A loop rich in small and nonpolar residues poses an awkward problem for a binder: its side chains offer little charge to pair with, and its exposed backbone gives up water when covered. The site studied here, on a phosphoribosyltransferase family protein from Cytobacillus, combined such a loop with a neighbouring helical stretch of mixed hydrophobic and polar character. Nothing was measured in the laboratory; the structures were predicted, and each effect was judged from a computed score.

Target sequence: MFKAFFKNRQHAGELLFRKINKLADEKLMVVAIPNGGVEVVKPIYKNLKNSTFHLVISKKIPLIGAPYIGIGSISNNFEEVNHIRIDTLKLSQKIISQSRSITKRIIDHKEEIFSSHLLPNNSLYDKDVLLIDDGIASGFTIVAAIKEIKKLSPRRIIVAAPIIYAPTKKIINSMVSDLFYVEASNDKKFVVDKFYEDFDKVPDERVLNIINEM

Starting binder, a 69-residue minibinder: SKEEKKEIKEEYKEYLEINKELDKQFKKLIKEPKKDGDDDLLEELMELYKIFKKDKKQFKKEYKELLSS

This is the structural model for those sequences.
Amino acid sequence: MFKAFFKNRQHAGELLFRKINKLADEKLMVVAIPNGGVEVVKPIYKNLKNSTFHLVISKKIPLIGAPYIGIGSISNNFEEVNHIRIDTLKLSQKIISQSRSITKRIIDHKEEIFSSHLLPNNSLYDKDVLLIDDGIASGFTIVAAIKEIKKLSPRRIIVAAPIIYAPTKKIINSMVSDLFYVEASNDKKFVVDKFYEDFDKVPDERVLNIINEM
Amino acid sequence: SKEEKKEIKEEYKEYLEINKELDKQFKKLIKEPKKDGDDDLLEELMELYKIFKKDKKQFKKEYKELLSS
Repeated sequence: MFKAFFKNRQHAGELLFRKINKLADEKLMVVAIPNGGVEVVKPIYKNLKNSTFHLVISKKIPLIGAPYIGIGSISNNFEEVNHIRIDTLKLSQKIISQSRSITKRIIDHKEEIFSSHLLPNNSLYDKDVLLIDDGIASGFTIVAAIKEIKKLSPRRIIVAAPIIYAPTKKIINSMVSDLFYVEASNDKKFVVDKFYEDFDKVPDERVLNIINEM
Repeated sequence: SKEEKKEIKEEYKEYLEINKELDKQFKKLIKEPKKDGDDDLLEELMELYKIFKKDKKQFKKEYKELLSS
């Protein structure tokens, strides 16, 4: 029976900070992918003396009829499609379109709720971005978020997550300046949830409460 | 509200219809003859089908919770 590596997202954030503590005195724009990424950021951000906090919305596209299976990710301006999975399952355009439409509605709602905390939609010239999520599996969600940030022309993007699927490192390293993690796994059955004892869904209200405490 | 519960029930009906179609598709794809070197494809299909079956159980639980609130 496998033991989870992290107790919860707060514990994972504490361990992740140990990997990035050399950044503590740098001036950073800390960007979380809600909802779970905000819980990871909480213990990190309190130790980042010169930093600001922001959100970038990027969501897995749950397959209609099987929502725990993802077929890609959508951010505000980008879509990352899992073409291999779509081809493997021989999904119809109708099912893909329905799945996409539901996800876009969720994104619109989150943009409304989190509007005052979103990453500013203006140039990030000479800014260093630290992008954090609670785990990186196939990478579609983080890649869409990276593209949202790159559109604003930052000086550099640093990605950090407590757990990463090891094959995904190459794609991320090609897009960003640095990648930090506590643990990586080559397990073909990789699921972020497996590495956490507690990986409960984080409601929007809890995200807002955490942000207000920071 | 009565309108929210009606929408939830209709959404669940659509979920069940598509879930049934996906189940047939999974079974068909797993049983199809595979080309040489396609063992990785079969392994991925079988793993996704395991996720699919767990998904159905979890979604039914969530649906019942939404109706009771």

Two binder helices met the target loop at L63 to I69 and the region around target L89. Each mutant was built from and compared with the parent, meaning the best design up to that point.

The first change, E62→F, removed a binder glutamate that hydrogen-bonded to target Y68. It was expected to reduce affinity, and the parent was kept. The phenylalanine found no stable partner, so a polar contact had apparently been given up for nothing.

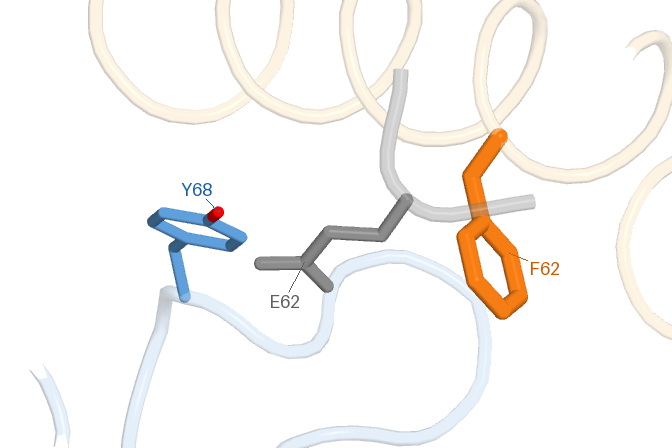
E62→F beside target Y68, with the old side chain in gray, the new one in orange and the target in blue. Only one of the repeated predictions is pictured each time, with dashes for its possible hydrogen bonds; the description keeps to bonds found in a majority of the models.

The next mutant combined N19→S, L22→Y and E43→Y. In the binder, N19 had hydrogen-bonded to the backbone of target G65, L22 had rested on target L63 and G65, and E43 had grazed target K188. The combination was far inferior by the score, and no reliable binding arrangement emerged. Tyrosine may have crowded the loop at position 22, although no single change could be blamed.

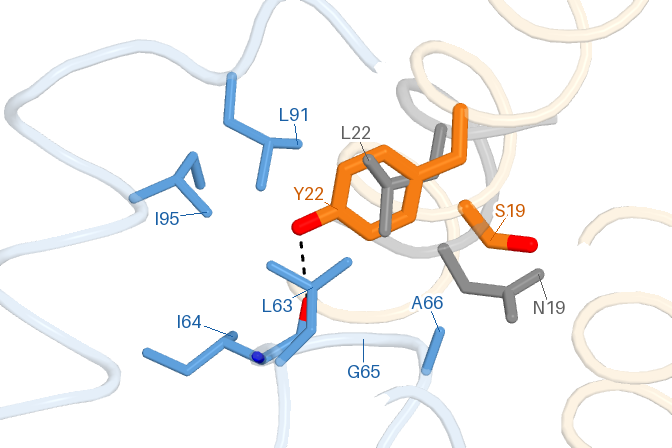
L22→Y and N19→S near target L63 to A66, L91 and I95.

F59→Y added a hydroxyl to a ring lying against target P67. Predicted affinity was essentially unchanged, and the parent stayed. Tyrosine kept the proline contact, suggesting that either ring served, although binder F26 lost touch with target I69.

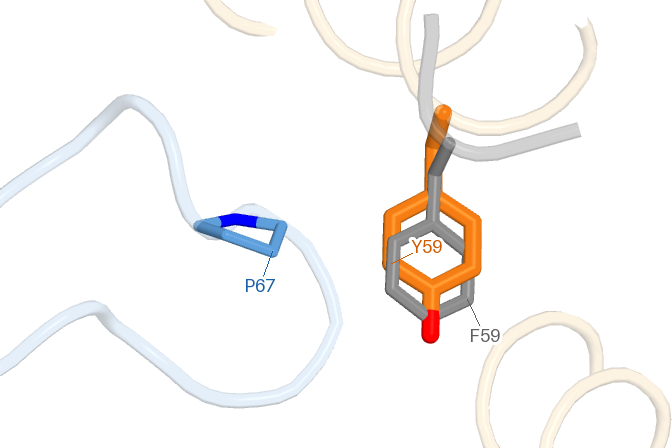
F59→Y next to target P67.

E14→R reversed the charge of a residue hydrogen-bonded to target Q98. The mutant scored about level with the parent and was not adopted. Arginine made no lasting contact, which implied that the original bond contributed little.

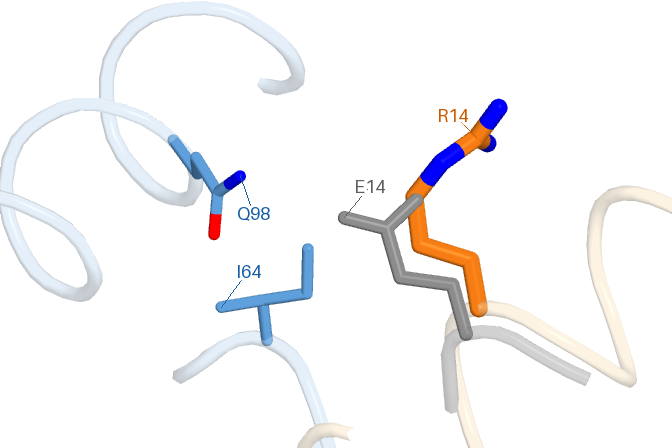
E14→R with target I64 and Q98.

Y15→H and I18→A were made together, where tyrosine had covered target G65 and P67 and isoleucine had touched target I64 and G65. The pair was expected to enhance affinity and became the parent. Histidine retained both contacts and added a hydrogen bond to the G65 backbone, while alanine kept only I64. Binder N19 now also lay against G65, and binder E21 and L22 reached target I95. Smaller side chains plausibly let the helix settle closer, though their separate contributions were unknown.

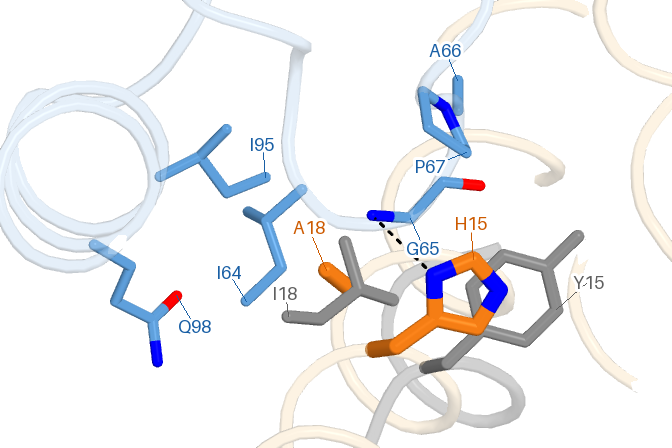
Y15→H and I18→A among target I64 to P67, I95 and Q98.

The following mutant carried E11→Q, L29→V and I51→V. E11 had no consistent partner, L29 contacted target L89 and K90, and I51 leaned on target Y68. By the score this set was inferior, and it was dropped. Q11 remained unengaged, V29 lost K90, and V51 only brushed target Y68 and I69. The shorter valines may have lacked the necessary reach.

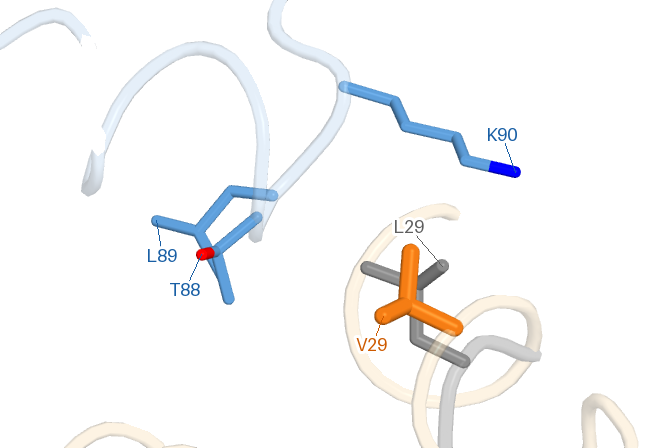
L29→V facing target T88, L89 and K90.

D55→S altered an aspartate that sat against target A66, P67 and Y68 and hydrogen-bonded to the Y68 backbone. It proved superior by the score and was carried forward. Serine preserved the backbone bond and the contacts with A66 and P67. Binder K54 gained contact with Y68, binder Q58 hydrogen-bonded to it, and binder F59 reached target G65, while binder L22 and L41 lost target G65 and T88, respectively. A small, neutral hydroxyl probably satisfied the backbone without the cost of burying a charge.

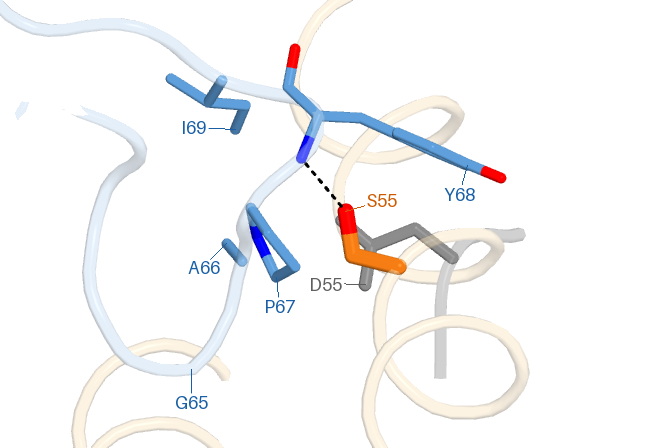
D55→S along the target loop from G65 to I69.

S55→F then replaced that serine, with its backbone bond and contacts to target A66 and P67. A large reduction in affinity was predicted, so serine stayed. The ring touched target G65, A66 and P67, but the hydrogen bond vanished and binder F59 lost both G65 and P67. The extra bulk seemed to have displaced a useful neighbour.

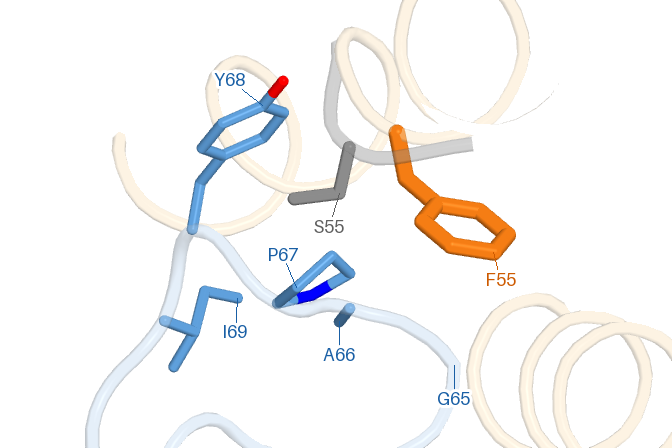
S55→F against target residues G65 to I69.

E11→S, E21→D and F52→W came as a group. In this parent, E11 touched target I102 and formed a salt bridge with target R105, E21 lay on target I95, and F52 on target A66. The mutant was greatly inferior by the score and could not be placed with confidence. Loss of the charge pair and crowding by tryptophan were both possible causes.

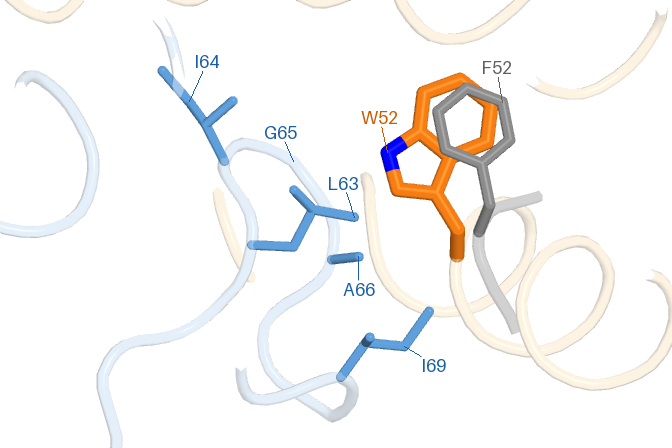
F52→W with target L63 to A66 and I69.

N19→M exchanged an asparagine that both touched target G65 and hydrogen-bonded to its backbone. This was expected to reduce affinity and was not retained. Methionine still touched G65, as binder L22 now did, but the bond was gone. Binder F59 also lost target G65 and P67, and binder Q58 its bond to target Y68, suggesting that the longer side chain disturbed the fit around the loop.

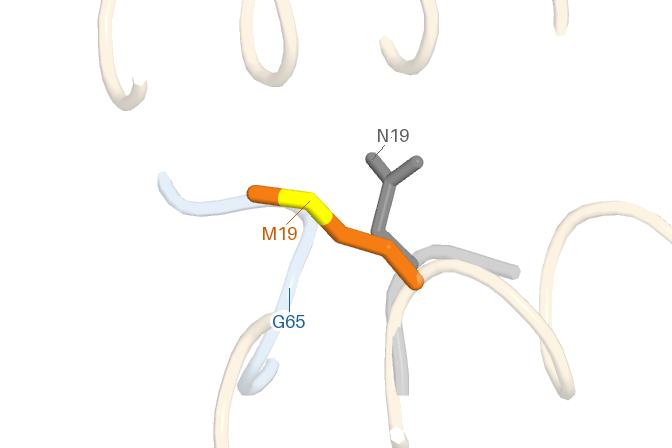
N19→M beside target G65.

E47→D shortened an acidic residue that only skimmed target K189. The score hardly moved, and glutamate was kept. Aspartate formed a salt bridge with the lysine, but such a pair may gain little over interacting with water.

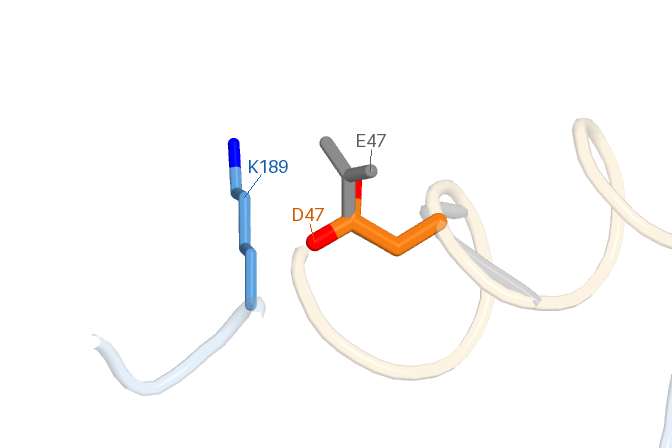
E47→D opposite target K189.

Three alanines were then introduced: E14→A, N19→A and F52→A. E14 had marginal contact with target I64 and Q98, N19 held its contact and bond to target G65, and F52 rested on target A66. The mutant was expected to enhance affinity and became the new parent. A14 stayed marginal, A19 touched G65 without a hydrogen bond, and A52 just grazed target A66 and I69. Binder L22 regained G65, whereas binder F26 lost I69 and binder Q58 its bond to target Y68. These contacts did not explain the gain, though reduced crowding was possible. The N19 bond was evidently dispensable here, pointing to size as methionine's likelier drawback.

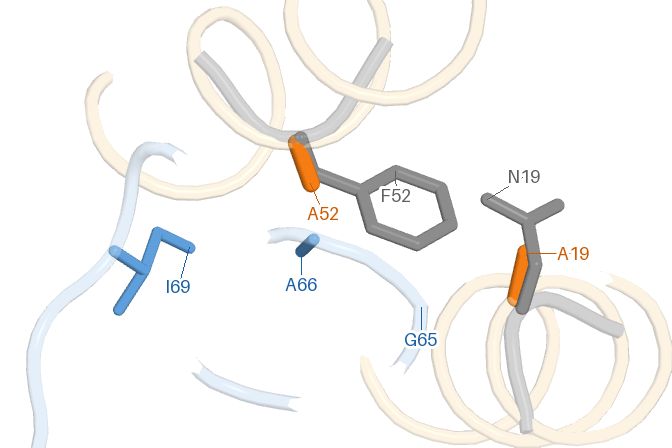
F52→A and N19→A near target G65, A66 and I69.

E11→K reversed the charge of a glutamate that now lay against target I102. Predicted affinity fell sharply, and the change was discarded. Lysine lost that contact and sat close to target R105, making repulsion between positive charges the likely cause. Binder F26 recovered target I69, which did not compensate.

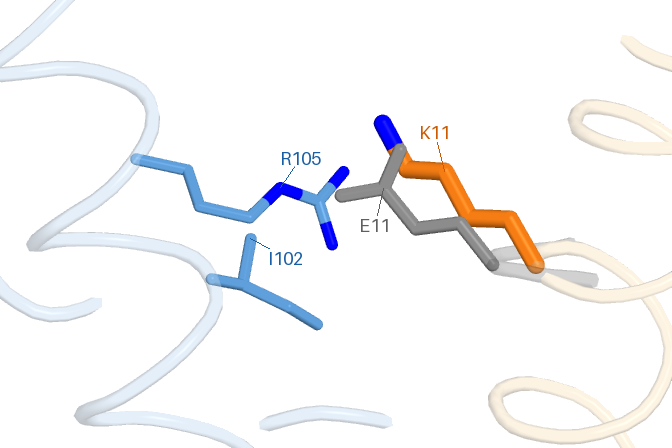
E11→K with target I102 and R105.

L22→E was paired with E44→G. The leucine had bridged target L63, G65 and I95, while E44 scarcely met target T88. This mutant was far inferior by the score, with no dependable pose. A carboxylate would be poorly accommodated among those nonpolar groups, and glycine might also have weakened the second helix.

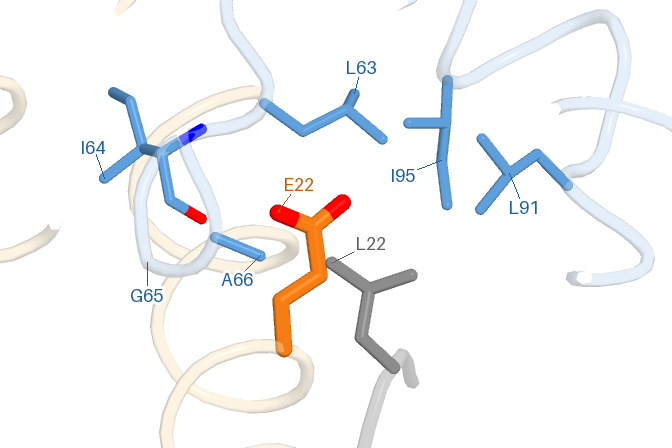
L22→E among target L63 to A66, L91 and I95.

H15→T, A52→R and S55→N altered three positions facing the loop. H15 had touched target I64 and bonded to the target G65 backbone, A52 had brushed target A66 and I69, and S55 had touched A66 and target Y68 while bonding to the latter's backbone. Together they were expected to reduce affinity greatly, and the parent stood. No trustworthy complex was obtained, perhaps because both backbone bonds were put at risk while bulk was added.

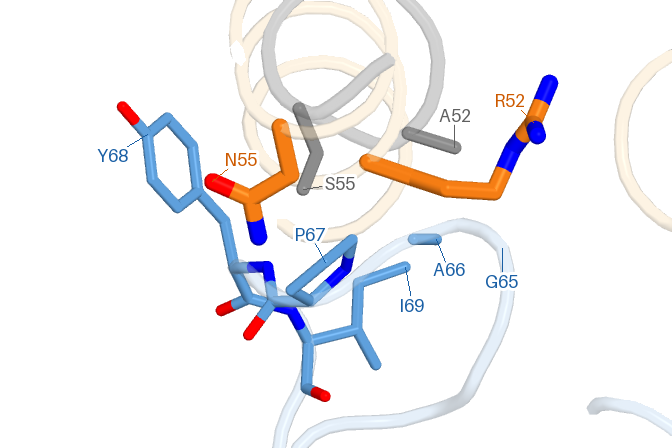
S55→N and A52→R by target G65 to I69, with the mutant overlaid on the earlier design's pose.

L29→M was combined with E62→F. L29 contacted target L89 and K90, and E62 by then had no regular partner. The score marked the pair as markedly inferior, and it was set aside. Methionine kept only L89, and phenylalanine again touched nothing consistently. Losing K90 may have mattered, as with valine, but the contacts hardly accounted for so large a fall.

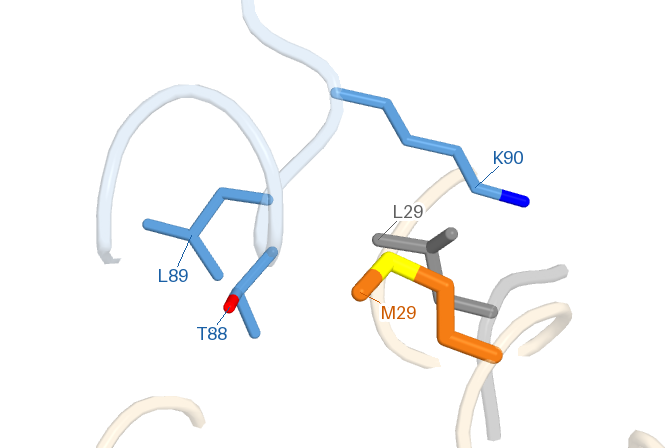
L29→M near target T88, L89 and K90.

E11→L and S55→T replaced the glutamate on target I102 and the serine that touched target A66 and Y68 and bonded to the Y68 backbone. The mutant was expected to reduce affinity and was not kept. Leucine retained I102, and binder E7 paired with target R105. Threonine touched target P67 and Y68 but made no backbone bond. Among other shifts, binder H15 traded packing on target I64 for G65, binder F59 lost G65, and binder Q25 lost its bond to the target K90 backbone. Threonine's extra methyl may have disturbed the fit, although the leucine could also have contributed.

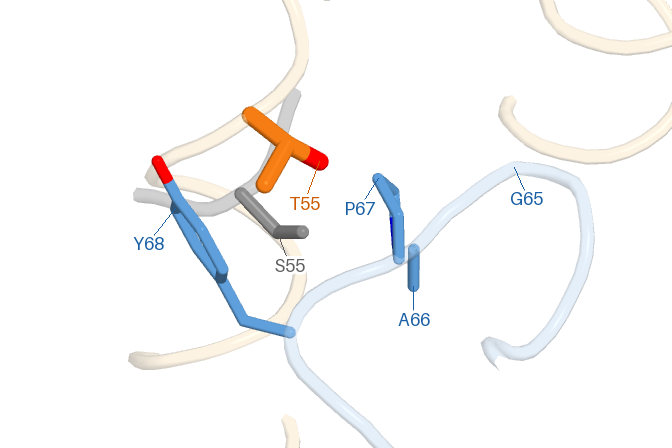
S55→T alongside target G65 to Y68.

The best design overall was therefore the triple-alanine mutant, which carried E14→A, Y15→H, I18→A, N19→A, F52→A and D55→S. It was far superior to the start by the score, and its interface was predicted with confidence.

Final binder: SKEEKKEIKEEYKAHLEAAKELDKQFKKLIKEPKKDGDDDLLEELMELYKIAKKSKKQFKKEYKELLSS

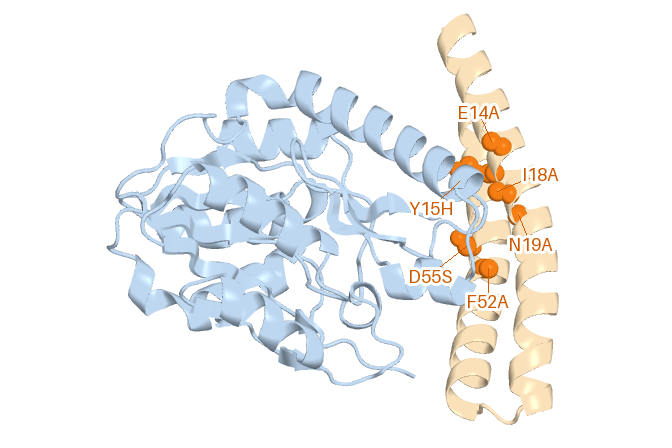
The final complex, with the target in pale blue, the binder in pale orange and side chains differing from the start as orange spheres.

The predictions favored a binder that met the target loop with compact side chains and bonded to its backbone: histidine at binder position 15 for target G65, and serine at 55 for target Y68. Alanines at 18, 19 and 52 suited this surface, though they were only tested in combinations. Larger nonpolar residues surrounded them, with binder L22 on target L63, G65 and I95, binder F26, L29 and L48 on target L89, binder I51 on target Y68 and I69, and an aromatic ring at 59 on target P67. Glutamate was the preferred residue at 11, near target R105, whereas the changes at 14 and 47 made little difference on their own. The clearest things to avoid were bulk at 19 or 55 and positive charge at 11; phenylalanine at 62 was also disfavored, as, less certainly, was replacing the leucines at 22 and 29.